Client: The target is the RNase H type-2 domain of Chlamydia trachomatis serovar L2b ribonuclease HIII: RSRIGVDESGKGDFFGPLCTAGVYASSPQAIEALYKTSICDSKLIPDAKILSLAQNIRSLCACKVITLFPEKYNALYANFQNLNSLLAWTHATIIDNLAPHPAGAVFAISDQFASSERVLLQAVRKKRSDIELIQRHRAEQDVVVAAASILAREAFLSSIHALESQYQIRLLKGASGKVKQRAKEILHNKGQVVLEKVCKTHFKTFNEVLGSGNQ

The starting minibinder, 63 residues long, is: MKYTAEELKKIIMKNQKNRALREFALKVDFENLTDEEVDEIYDKFLDKLFDALDEFYEKLEKQ

Modelled complex:
């Protein structure tokens, strides 16, 4: 059944962007082709394979990616201070972009990233009154959502590499103590302005790095 | 999922840094709301929130 899958990457990572991706599988043939790619356990796929899998997915299906690099992400978060609303907005924007006019029997599947389905539903309904939205936990069990997950991860990894090249630094995934230590190194070597351009400044990590600079 | 008036107030007041959302929040009377009124106010808040997000993002893209 023709559908749009949407997922995001990077929301729990101190460094790098927030990435949201959508995949529109417009035919049974496109869905079958996605099953034949090795993406069913997408969270287990190593980063080294993500680029080639993403290229395969783009060759099979219409896709859309929104990448919010740290500068734009931080401006948005500072103004609205609500990650779930930002995610809902990016998901709805992608669904609107990918969905045909009219949507017909096409529906969208997204992970339920908030305790309430209402925020994403309202975001989608504001842009499209003609598309059904299914929100559920473990949505990546759907192959179209798994495909979107791969594209979001590829966008995240590519963006990390771009930031590393631009500022001649090395970044780490996650928000662990190693990430905090790396942030301290960047602050010392490149300054606060550069640090702000490569991380999500609302994370506790950011204030801890700035406040503990003399320790 | 339904919110109480107190939960709604926390949600709406959290977004006071955006001018349009701050102005919306200042106009809401949170006392003695029925469940239906809470739902209606939250729907109106979300509508303004997504308008504000579209507008703000558009400005960021034009920089």
């Amino acid at each position: 059944r023709s559908r749009i899958g949407v997922d995001e990457s990077g929301k729990g990572d101190f460094f790098g962007p927030l990435c949201t991706a959508g995949v529109y599988a417009s035919s049974p043939q496109a869905i079958e082709a996605l099953y034949k790619t090795s993406i069913c356990d997408s969270k287990l796929i190593p980063d080294a394979k993500i680029l080639s899998l993403a290229q395969n997915i783009r060759s099979l299906c219409a896709c859309k990616v929104i990448t919010l690099f740290p500068e734009k992400y931080n401006a948005l978060y500072a103004n609205f201070q609500n990650l779930n609303s930002l995610l809902a907005w990016t998901h709805a924007t992608i669904i609107d972009n990918l969905a045909p006019h009219p949507a017909g029997a096409v529906f969208a599947i997204s992970d339920q990233f908030a305790s309430s389905e209402r925020v994403l539903l309202q975001a989608v309904r504001k842009k499209r009154s003609d598309i059904e939205l299914i929100q559920r936990h473990r949505a990546e069990q759907d192959v179209v959502v798994a495909a979107a997950s791969i594209l979001a991860r590829e966008a995240f990894l590519s963006s990390i590499h771009a930031l590393e090249s631009q500022y001649q630094i090395r970044l780490l995934k996650g928000a662990s103590g190693k990430v905090k230590q790396r942030a301290k190194e960047i602050l010392h070597n490149k300054g606060q302005v550069v640090l702000e351009k490569v991380c999500k400044t609302h994370f506790k990590t950011f204030n801890e790095v700035l406040g503990s600079g003399n320790q | 999922m339904k919110y109480t008036a107190e939960e709604l107030k926390k949600i709406i007041m959290k977004n006071q840094k955006n001018r349009a959302l701050r102005e919306f929040a200042l106009k809401v009377d949170f006392e003695n709301l029925t469940d239906e009124e809470v739902d209606e106010i939250y729907d109106k808040f979300l509508d303004k929130l997504f308008d504000a997000l579209d507008e703000f993002y558009e400005k960021l893209e034009k920089q």

Where do they meet?

Consultant: The binder's third helix lies across target L76, F80 and W89, with acidic side chains reaching target K72, R118, K126 and K127. All structures and binding outcomes here are computed, not measured.

Client: Evaluate binder substitution L53M: better, worse or equivalent?

Consultant: Slightly better, by prediction. Flexible methionine keeps leucine's contacts with target F80 and W89 and adds S85 and L86, probably filling the space more fully. This becomes the working design.

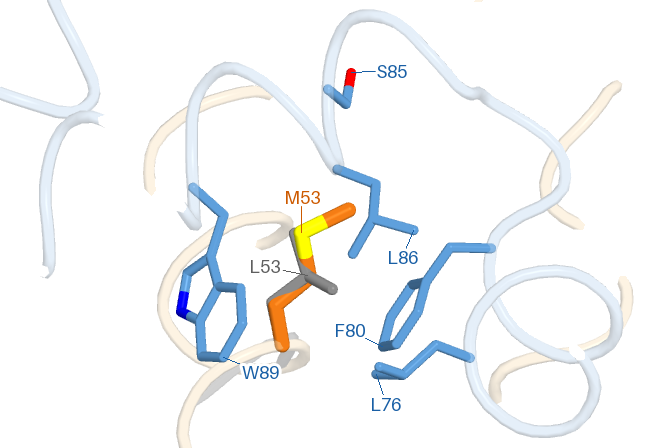
L53M, old side chain gray and new orange, with target F80, S85, L86 and W89 in blue. Each close-up shows one of several predicted models, with close polar atoms joined by dashes; the discussion ignores those that don't recur across predictions.

Client: Does binding rise after N15S/N18D/E61N?

Consultant: Yes, predicted binding rises, and all three are kept. Serine hydrogen-bonds to target F80's backbone, where asparagine only grazed the surface. Binder D18 preserves the hydrogen bond to target N79, and N61 trades a salt bridge with target K72 for a hydrogen bond. None earns the credit alone.

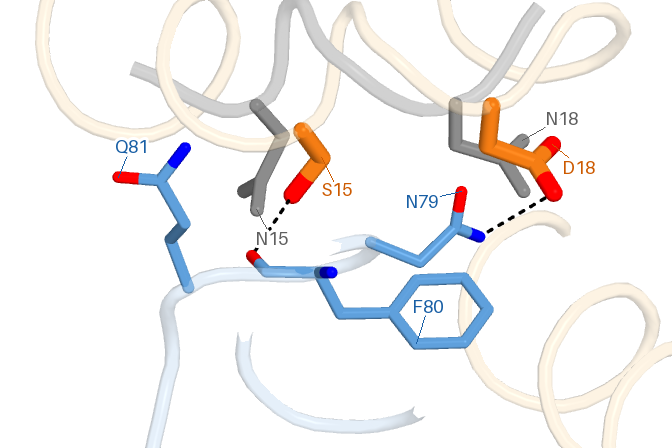
N15S/N18D beside target N79, F80 and Q81.

Client: Which direction does binding move with M1E?

Consultant: It stays about flat in the prediction. The binder's loosely engaged first residue gains a backbone hydrogen bond with target S116, without evident benefit. The working design stands.

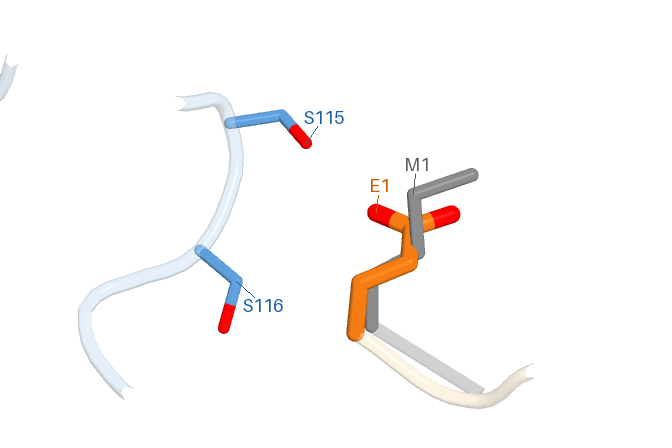
M1E near target S115 and S116.

Client: Does L21T cost us anything?

Consultant: Yes, predicted binding weakens, so leucine stays. It rests against target F80 from the second helix, whereas shorter, polar threonine makes no lasting contact. Binder S15 also loses F80, suggesting that leucine supports this whole patch.

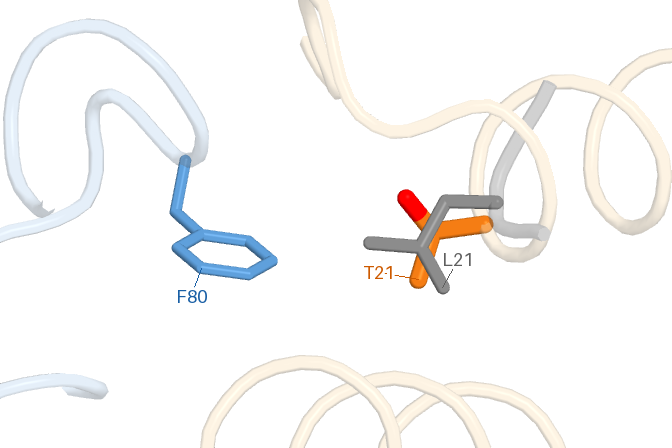
L21T with target F80.

Client: Will the target be bound less tightly after D18N/F50H/M53F?

Consultant: Yes, less tightly as modelled, so the set is dropped. Histidine hydrogen-bonds to target A123's backbone but gives up phenylalanine's packing against S85, A88, W89 and K126. Binder N18 keeps its position's contacts and F53 adds target L76, making F50H the likeliest cause, though unproven.

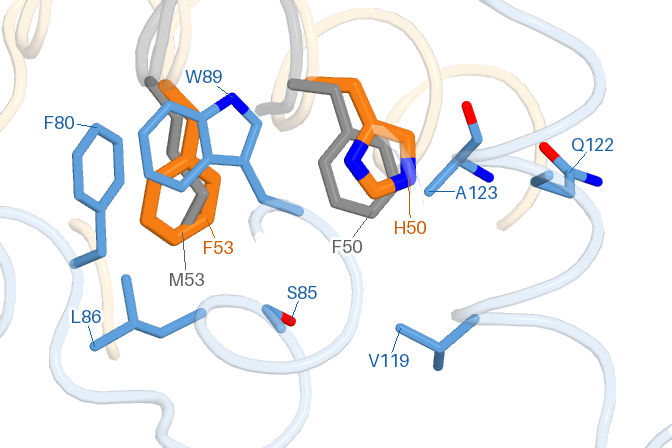
F50H/M53F among target F80, S85, W89 and A123.

Client: Is D51E better, worse or equivalent?

Consultant: Roughly equivalent in predicted binding, and not adopted. Longer glutamate loses the salt bridge to target K126, as does binder D47, which gains a hydrogen bond to target Q122. That exchange may compensate.

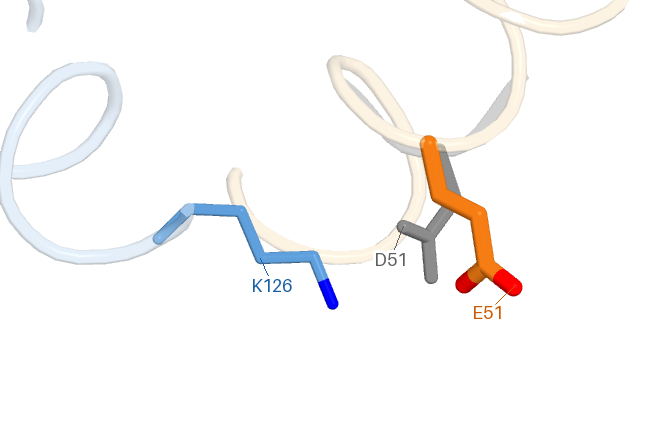
D51E beside target K126.

Client: Determine whether binding rises after Y57F.

Consultant: No, it is predicted to stay level. Either ring lies against target L68 and W89, so the hydroxyl seems dispensable. The working design retains tyrosine.

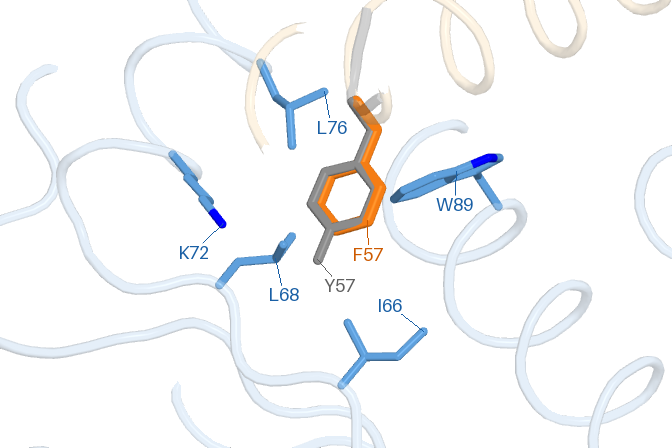
Y57F with target L68, W89 and their neighbours.

Client: Which way does binding go with S15N/D18N/F24Y?

Consultant: Downward, by prediction, so none is kept. Restoring asparagine at 15 removes the hydrogen bond to target F80's backbone. Position 18 keeps its contacts, and neither ring at 24 steadily touches the target. This points toward serine mattering, without isolating it.

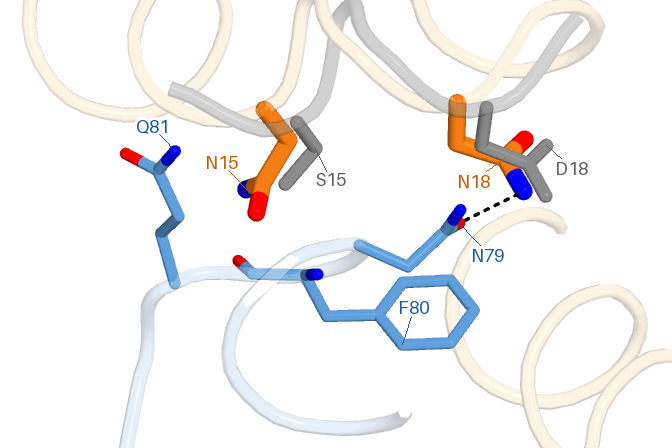
S15N/D18N near target N79, F80 and Q81.

Client: Is there a binding cost to M13L/Q16G/N61E?

Consultant: Yes, a loss is predicted, and the working design stands. Binder position 13 stays off the interface, G16 skims the target, and E61 regains the salt bridge with target K72. However, binder S15 loses target F80, perhaps because flexible glycine rearranges the adjoining loop.

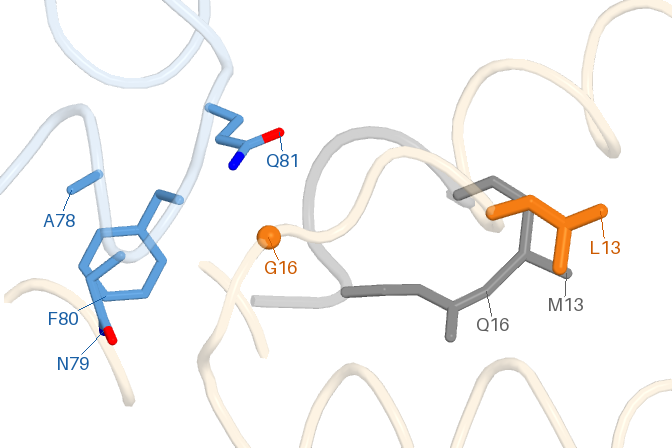
M13L/Q16G near target A78 through Q81, with the old binder overlaid on the new pose.

Client: Will the hold be looser after M1E/D43S/L49I?

Consultant: No, it is predicted to tighten, and all three join the working design. Branched isoleucine keeps leucine's contact with target F80 and adds N82 and S85. Serine replaces a salt bridge to target R118 with a hydrogen bond, while glutamate settles against target S116. M1E alone changed little, so the gain probably involves the helix substitutions.

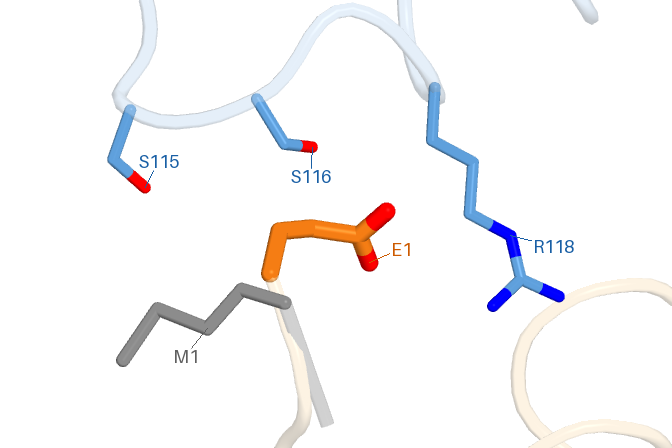
M1E with target S115, S116 and R118.

Client: Evaluate K27T: better, worse or equivalent?

Consultant: About equivalent, as computed. Neither side chain engages the target from this second-helix position, and lysine stays.

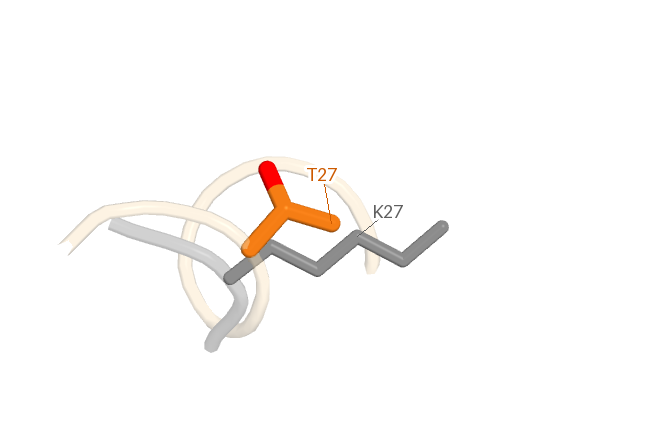
K27T, with no target residue near enough to draw.

Client: Does binding rise with E6K/M13E/F45Y?

Consultant: No, predicted binding falls, and the set is discarded. Binder positions 6 and 13 remain off the interface, and either ring at 45 only brushes target N82. Binder S15 loses its hydrogen bond to target F80, but the substituted residues' contacts don't explain why.

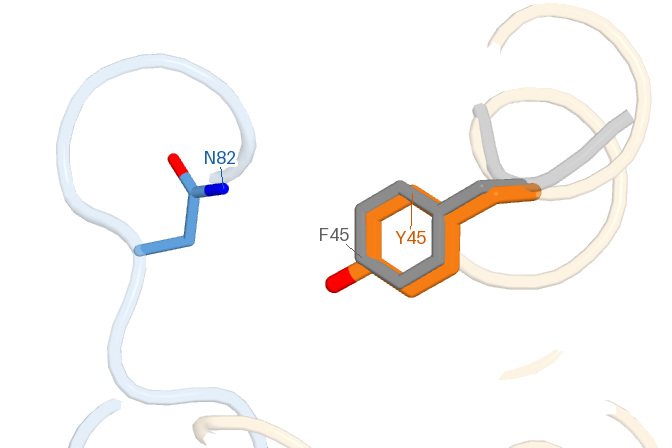
F45Y beside target N82.

Client: Where does binding move with S15I/D18S/Y42H?

Consultant: Sharply downward in the prediction, so none carries forward. Isoleucine has no hydroxyl for target F80's backbone, and the shorter serine at 18 loses the hydrogen bond to target N79. Histidine keeps tyrosine's contact with target R118 and adds a hydrogen bond, apparently too little to compensate.

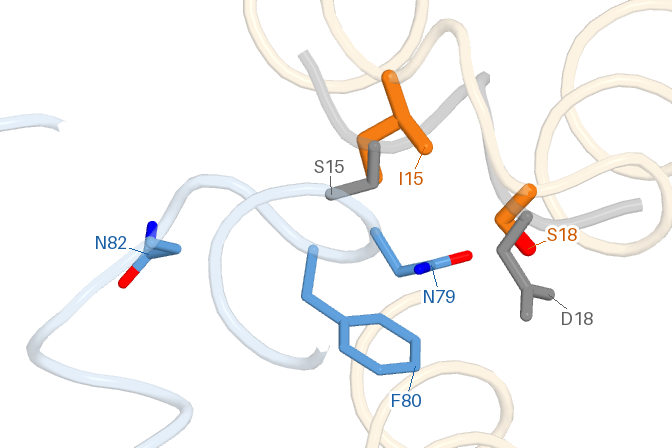
S15I/D18S near target N79, F80 and N82.

Client: Does K14M/D39I/L60W cost us binding?

Consultant: Yes, the predicted loss is large, and the working design stands. Methionine adds packing against target Q81, but isoleucine cannot keep aspartate's salt bridge to target R118. Tryptophan, perhaps too bulky for leucine's place, leaves target A75 and L76 for E71. This trial doesn't separate those effects.

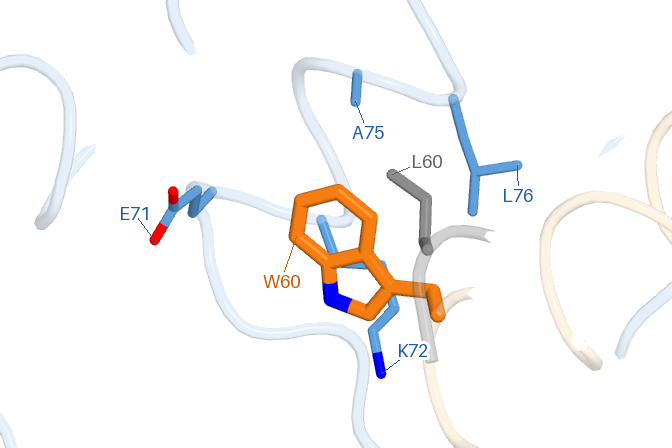
L60W with target E71, K72, A75 and L76.

Client: Will the target be bound less tightly after D39W/F56L/Y57F?

Consultant: Yes, far less tightly as modelled, so these are dropped. Tryptophan touches target R118 but forfeits the salt bridge, and smaller leucine loses phenylalanine's contacts with target A75 and F80. Y57F alone was about neutral, which implicates the other two.

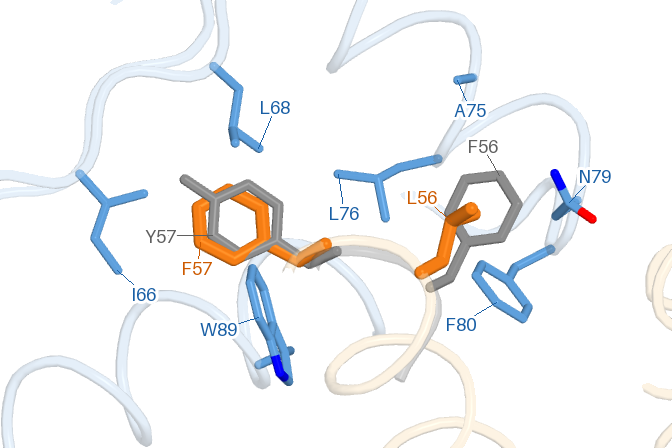
F56L/Y57F among target L68, A75, L76, F80 and W89.

Client: Which design comes out best overall?

Consultant: The one carrying M1E/N15S/N18D/D43S/L49I/L53M/E61N. It is predicted to bind far better than the start, with a confidently modelled interface: EKYTAEELKKIIMKSQKDRALREFALKVDFENLTDEEVDEIYSKFLDKIFDAMDEFYEKLNKQ

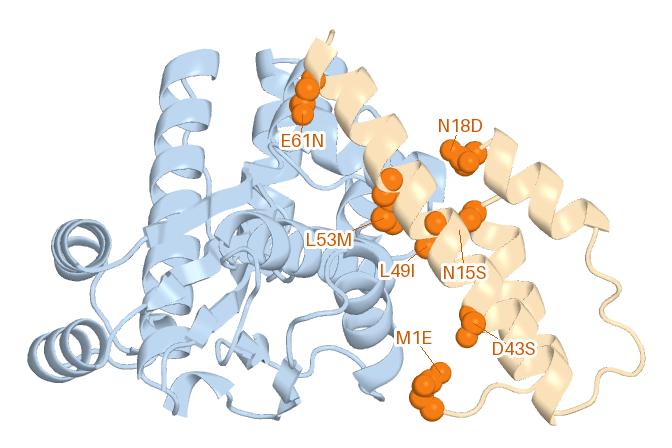
The final complex, target pale blue and binder pale orange, with side chains changed from the start as orange spheres.

Client: What does this target want from a binder?

Consultant: The predictions favor a hydrophobic third-helix face, with binder I49, F50, M53, F56 and L60 covering the surface around target L76, F80 and W89, and tyrosine or phenylalanine at 57. Alongside it, they favor binder L21 against target F80, a small hydrogen-bonding serine at 15, and a side chain at 18 that reaches target N79.

They also favor keeping acidic binder D39 opposite target R118, whereas the salt bridges from binder positions 43 and 51 appear negotiable. They discourage polar replacements at binder 21 or 50, a smaller residue at 56, extra bulk at 15 or 60, and glycine at 16. Most of these preferences come from grouped substitutions, so they remain inferences.